# Fitting a minibinder to a Tae4 amidase

The surface this binder covers consists mostly of loops, with a few helical residues among them. It belongs to a Massilia protein of the Tae4 family of type VI secretion effector amidases. No binder here has been made or assayed, so structures and outcomes alike are computed.

Target: MKPSYAQVLQHFPAHTSRHELYSEIGWDDLSNNPAYMNTCAVRMSYGLLRAGVPLPGARIKAKSGPLAGKYIEPGQAKLSEILKIVWGKPEVYPDEDAARVGIGDRTGVISFFRIGGGPIGHIDLIAQRPGSRFQDCARTCYWAAKPIWFWPLN

Starting binder, 91 residues: QEREAEARRAANAALAIELRELLYDDPDYRRLPPSHRRIVDRGLDELARSGNPAFRRYVQRNRARLAREGSRLARMSRDELAAFFDRVRRQ

A model of the two together, with the target as the first chain:
């Protein structure tokens, strides 16, 4: 079941520091681990789980806080595959220009693959900037990605 | 040649992600208006996107002081930020 954009956004920890986020979910031991420096999928998992979206196959258990006992997916690509299972096929765009046109004024989850041609991706919430034709991510958009996946949320 | 350019872009992308995570740990940076942070994000994305060596030099110059970089960026006006990234780009 797909939640609304607002339901995910209200739980999405866009501005919480990494240490505050990890402390809440009982991951203090991971706060200084370089493999967990990229927080994007943890934050998206948090928002999705709090909004009632199951994450089958997510790998790391939250030890404390509102999500205690639930599994969080810290990897962008794996979380994107989980969302394909839960929500079906995303809209797939080959680059920034296609994604900006195709997404338009819609809101939802955006996943950026192979940023700069490397193995690292980013997953975020996206919406149209008030008073503008441009879109903004809740944290950061990485438009140097190919491909870009998008799931609309009302 | 193309493999080397791809490797530079990939390395710069990893550095940009790490840098932005460190900046978000700075409360002064987190308090910036969204329009301010967008200028910083665009500047970093542009520097990283092309594999620009100026981005690597910027990170090397500022690595030891990264915890303070958010406060420094937070005190700049939007025009100062744009000029700053233009200067870094020209290095």

Each round makes substitutions in the incumbent, the best binder so far.

## Round 1

Problem: Binder R20 packs against target T140 and Y142, hydrogen-bonding to the latter. Binder R30 contacts target H15 and S17, while R37 grazes that histidine. Does R20->L, R30->N, R37->A make a better binder?

Solution: No, a far poorer one is predicted, with no reliable placement on the target. Lost hydrogen bonding may contribute, but no single substitution can be blamed.

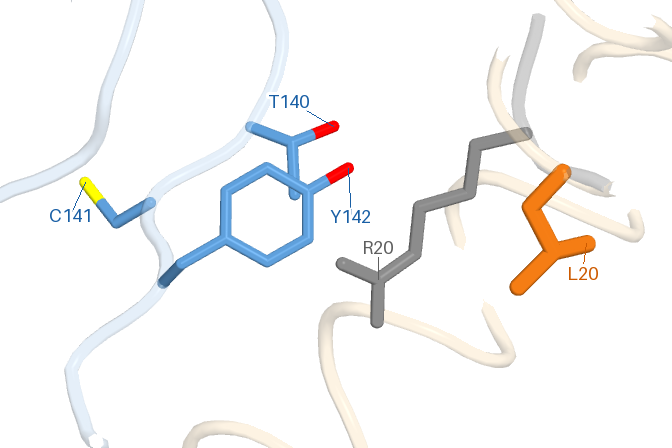
R20->L beside target T140, C141 and Y142, with the old side chain gray, the new orange and the target blue. Here and below, any dashes link polar atoms that lie close in one sampled model; the text counts only contacts that most of the models share.

## Round 2

Problem: Binder A10 shares a backbone hydrogen bond with target G116. Binder E21 packs along target M37 to T39, hydrogen-bonds to T39 and forms a salt bridge with R139. Good or bad for binding: A10->G with E21->S?

Solution: Bad, the prediction says. Both new residues only brush the target. Serine probably lacks the reach and charge to replace glutamate, and glycine may destabilize the helix.

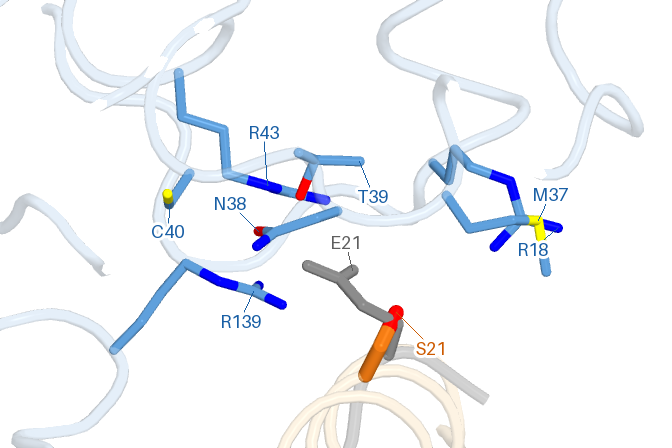
E21->S near target M37, T39, R43 and R139.

## Round 3

Problem: Binder R9 rests on target G116, and L22 skims target M37. Binder R38 pairs with target D136 beside the like-charged R129. Does R9->T, L22->Q, R38->Y weaken or strengthen association?

Solution: It greatly weakens predicted association. Threonine keeps the contact with target G116, glutamine makes none steadily, and tyrosine merely grazes target F134. Losing the salt bridge may matter, as may binder E21's lost bond to the target T39 backbone.

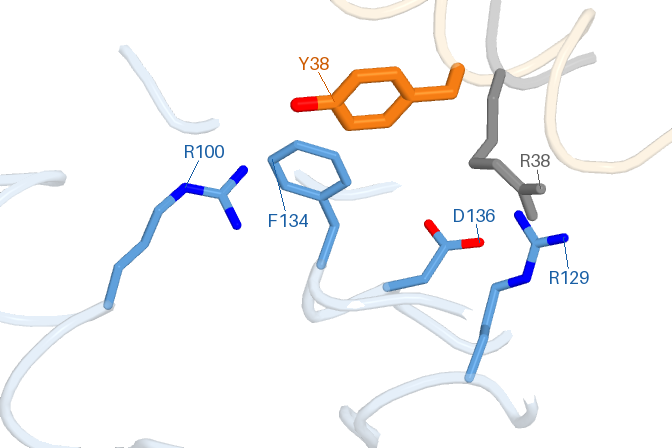
R38->Y near target R129, F134 and D136.

## Round 4

Problem: Binder I17 packs against target N38, I120 and Y142, and E21 holds target T39 and R139. Binder R49 pairs with target E96. Does I17->A, E21->G, R49->E improve or spoil binding?

Solution: It badly spoils modelled binding, leaving no dependable pose. Reduced hydrophobic packing, lost polar bonds and an acid facing target E96 could each contribute.

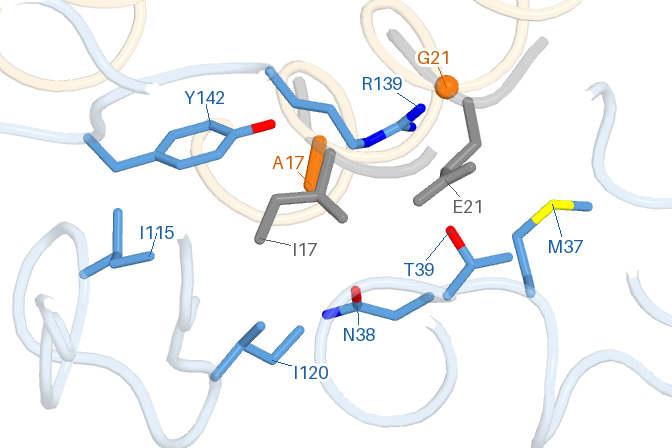
E21->G and I17->A laid onto the incumbent's pose, near target T39, I120, R139 and Y142.

## Round 5

Problem: Binder R20 lies against target T140 and Y142, while Y58 has no lasting target contact. Would R20->G with Y58->L tighten or loosen the grip?

Solution: Loosen it, by prediction. Neither new residue engages the target, and binder R38 loses its salt bridge. Position 20 may need a side chain that can hydrogen-bond, though the leucine could also affect the fold.

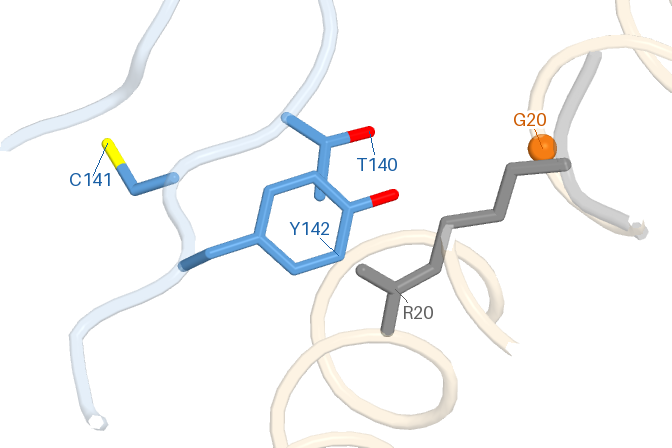
R20->G beside target T140, C141 and Y142.

## Round 6

Problem: Binder Y24 packs on target R139 and hydrogen-bonds to its backbone. Binder R30 bonds to the target H15 backbone and touches S17. Is Y24->F with R30->E an upgrade or a downgrade?

Solution: A predicted downgrade. Phenylalanine keeps the packing but has no hydroxyl for the bond. Glutamate still bonds to target H15, but may be repelled by the nearby target E20.

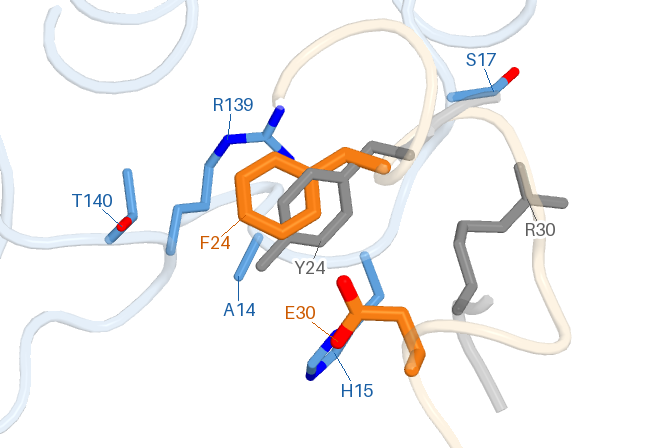
Y24->F and R30->E near target H15, S17 and R139.

## Round 7

Problem: Binder Y24 leans on target R139, and binder D41 just reaches target R139 and T140. Does Y24->R with D41->S give a better binder?

Solution: No, it is predicted to be far poorer, and no convincing complex emerges. Plausibly, swapping an aromatic ring for a positive charge repels target R139.

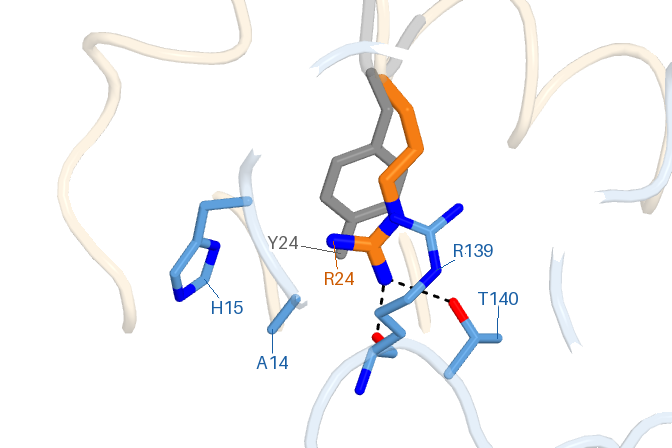
Y24->R laid near target H15, R139 and T140.

## Round 8

Problem: Binder S71, in helix 4, makes no steady target contact. Is S71->D good or bad for binding?

Solution: Bad, as modelled. The aspartate also stays clear of the target. Elsewhere, binder D25 loses its salt bridge to target R18, while binder D45 and R49 gain bonds to the target W143 backbone. These distant shifts offer no clear explanation.

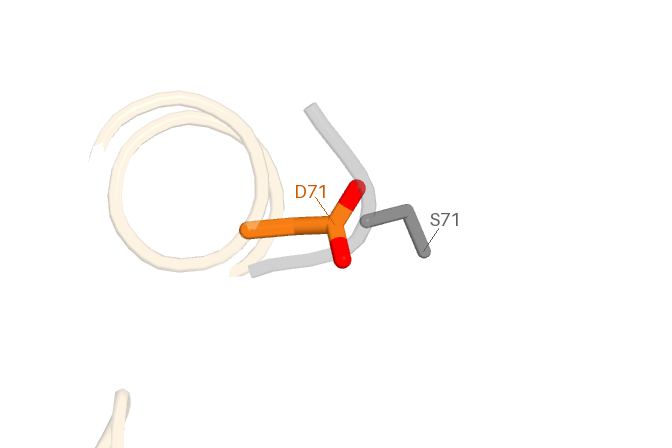
S71->D, with no target residue near enough to draw.

## Round 9

Problem: Binder R20 contacts target T140 and Y142, D41 skims target R139 and T140, and E46 has no steady partner. Does R20->D, D41->S, E46->G weaken or strengthen association?

Solution: It greatly strengthens predicted association, and all three substitutions carry forward. Binder D20 forms a salt bridge with target R139 and hydrogen-bonds to T140 and Y142. Binder S41 bonds to target T140 and the R139 backbone, while G46 makes no contact.

A short acid probably suits this positively charged loop better than arginine, outweighing the salt bridges lost by binder D25 and R38. The credit is shared, though: D41->S also appears in round 7, so it is no guarantee by itself.

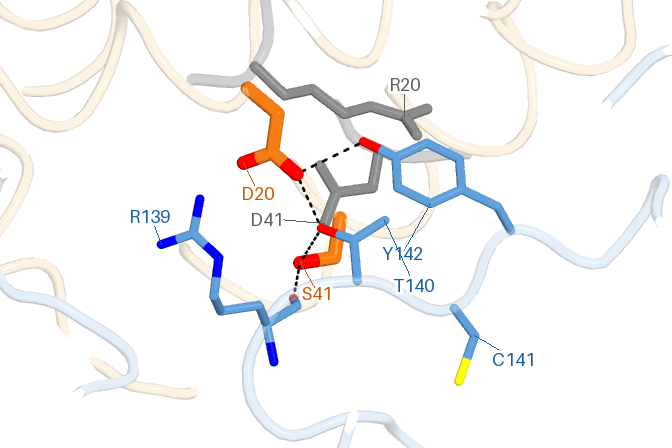
R20->D and D41->S beside target R139, T140 and Y142.

## Round 10

Problem: Binder E69, in helix 4, lies away from the interface. Does E69->L tend to improve or spoil binding?

Solution: It improves predicted binding and joins the incumbent. The leucine has no steady target contact either, so the interface does not explain the gain. It might help the binder's own packing.

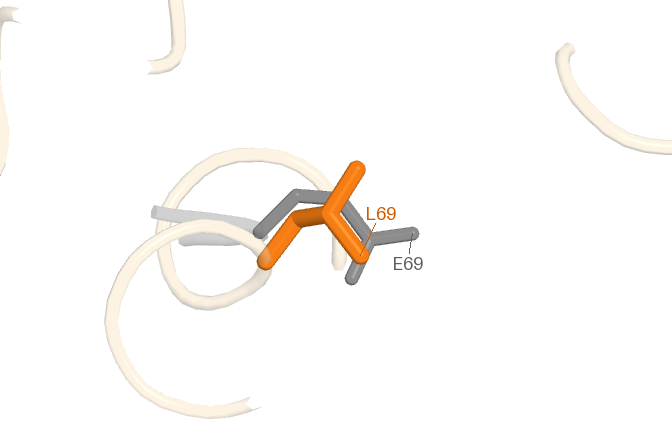
E69->L, with no target residue within drawing range.

## Round 11

Problem: Binder A11 has no lasting target contact, and D25 now only brushes target S17 and R18. Would A11->I with D25->N tighten or loosen the grip?

Solution: The computed grip tightens, so both are kept. Isoleucine stays off the target, asparagine grazes target S17, and binder E18 leaves target M37. No new contact accounts for the improvement.

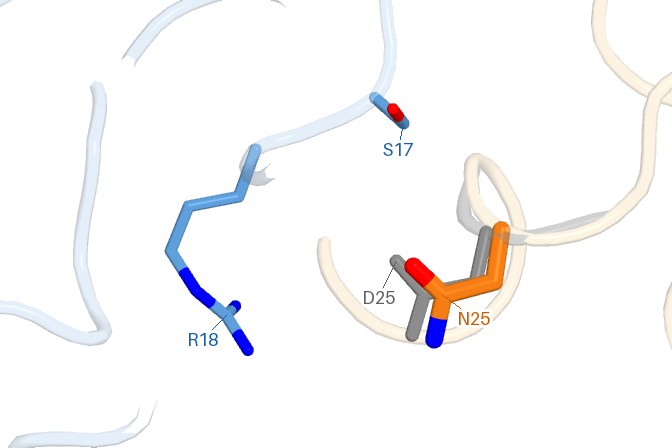
D25->N near target S17 and R18.

## Round 12

Problem: Binder A14 sits at the edge of contact with target I120. Is A14->V an upgrade or a downgrade?

Solution: Neither; the prediction is a sideways move, and the incumbent stands. Valine packs against target I120, and binder I17 and E18 pick up target M37, while binder R30 leaves target S17. Extra hydrophobic contact here apparently adds little.

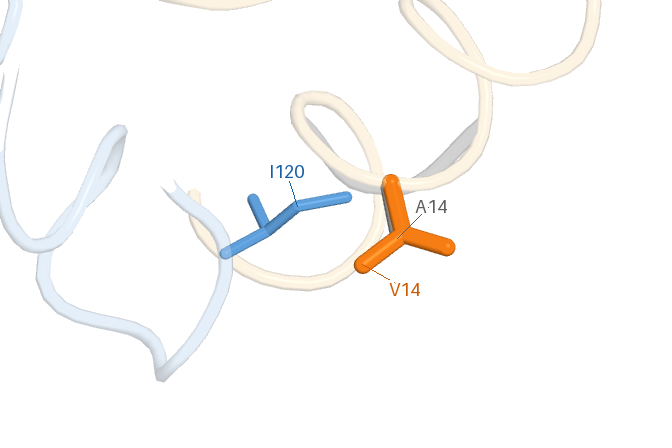
A14->V beside target I120.

## Round 13

Problem: Binder R9 touches target G116, and A14 grazes target I120. Binder R42 pairs with target D136 near R129. Is the R9->T, A14->Y, R42->H variant a better binder?

Solution: No, the two are predicted to be on par, so the incumbent stays. Threonine keeps its contact, tyrosine packs on target M37 and I120, and histidine disengages. Binder D20 also loses its bond to target T140. Gains and losses may cancel, or each may be small.

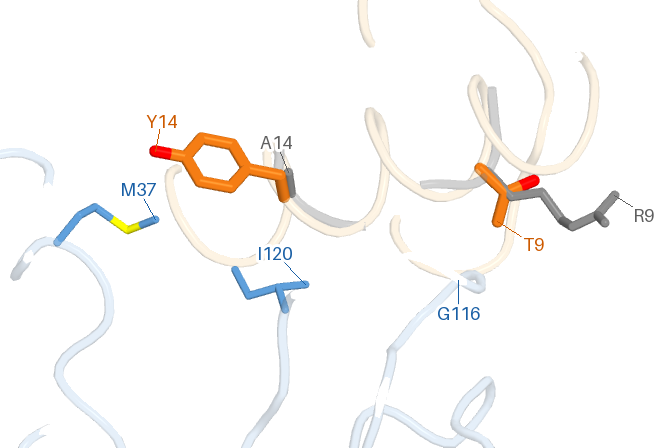
A14->Y and R9->T near target M37, G116 and I120.

## Round 14

Problem: Binder A16 skims target Y142. Binder D20 and E21 both pair with target R139, and E21 also holds target R43 and T39. Good or bad for binding: A16->E, D20->Q, E21->L?

Solution: Very bad, by prediction, with no trustworthy pose. Removing both acids probably leaves the target's arginines without their main partners, and the added glutamate evidently cannot compensate.

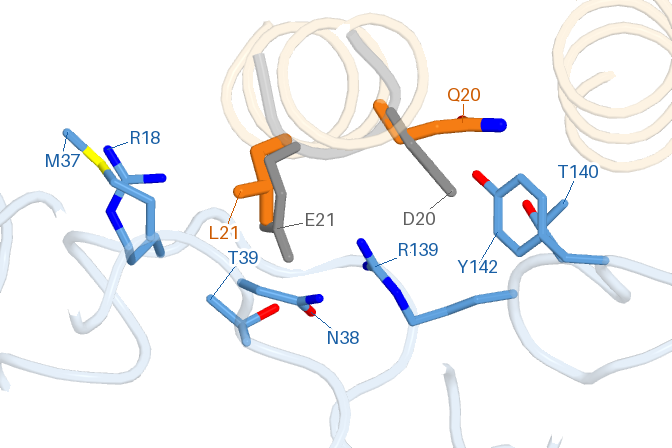
E21->L and D20->Q laid onto the incumbent's pose, near target T39, R139, T140 and Y142.

## Round 15

Problem: Binder E21 bridges target R43 and R139, while binder R38 packs on target R129 and D136. Does E21->K with R38->D weaken or strengthen association?

Solution: It sharply weakens computed association, and the binder finds no convincing position. Lysine would face two target arginines and aspartate the target's D136, so repulsion is a likely cause.

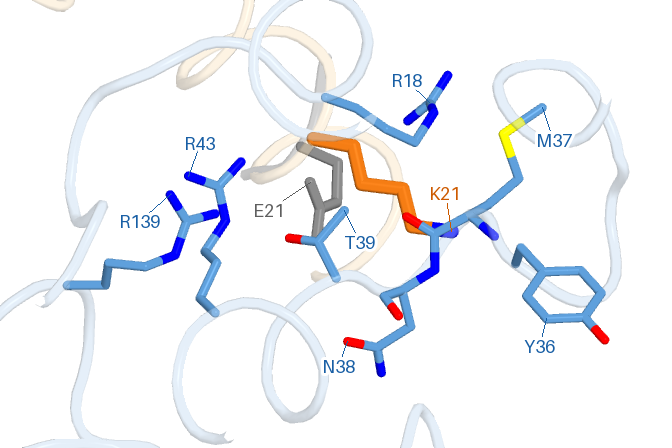
E21->K laid onto the incumbent's pose, near target T39, R43 and R139.

## What this target wants

The overall best comes from round 11 and carries A11->I, R20->D, D25->N, D41->S, E46->G and E69->L. It is predicted to bind far better than the start, with a confidently modelled interface.

Final binder: QEREAEARRAINAALAIELDELLYNDPDYRRLPPSHRRIVSRGLDGLARSGNPAFRRYVQRNRARLARLGSRLARMSRDELAAFFDRVRRQ

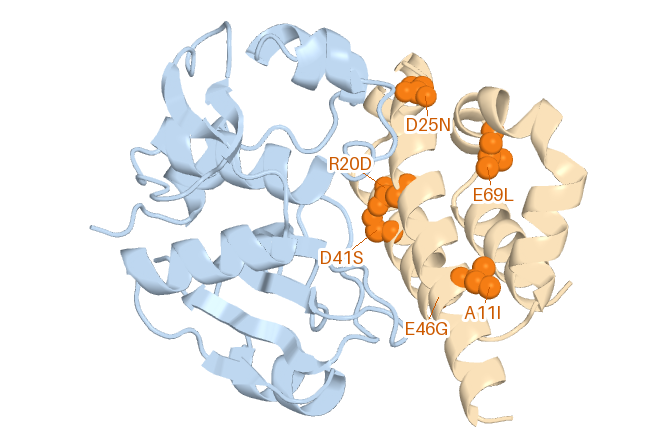
The final complex, target pale blue and binder pale orange, with changed side chains as orange spheres.

The predictions favor two acids on binder helix 1: D20 for target R139, T140 and Y142, and E21 for target T39, R43 and R139. Beside them, they favor a small hydroxyl-bearing residue at binder 41 and tyrosine at binder 24, both against target R139.

Around this center, the favored design keeps hydrophobic I17 on target I120 and Y142, and A10 bonded to the target G116 backbone. Binder arginines at 30, 38 and 49 meet target E20, D136 and E96. These assignments rest largely on combined substitutions.

The predictions argue against replacing binder E21, bringing positive charge toward target R139, or setting acids opposite the target's acids. Extra bulk at binder 14 brings no clear benefit. Away from the interface they favor leucine at binder 69 and disfavor aspartate at 71, for reasons the contacts leave open.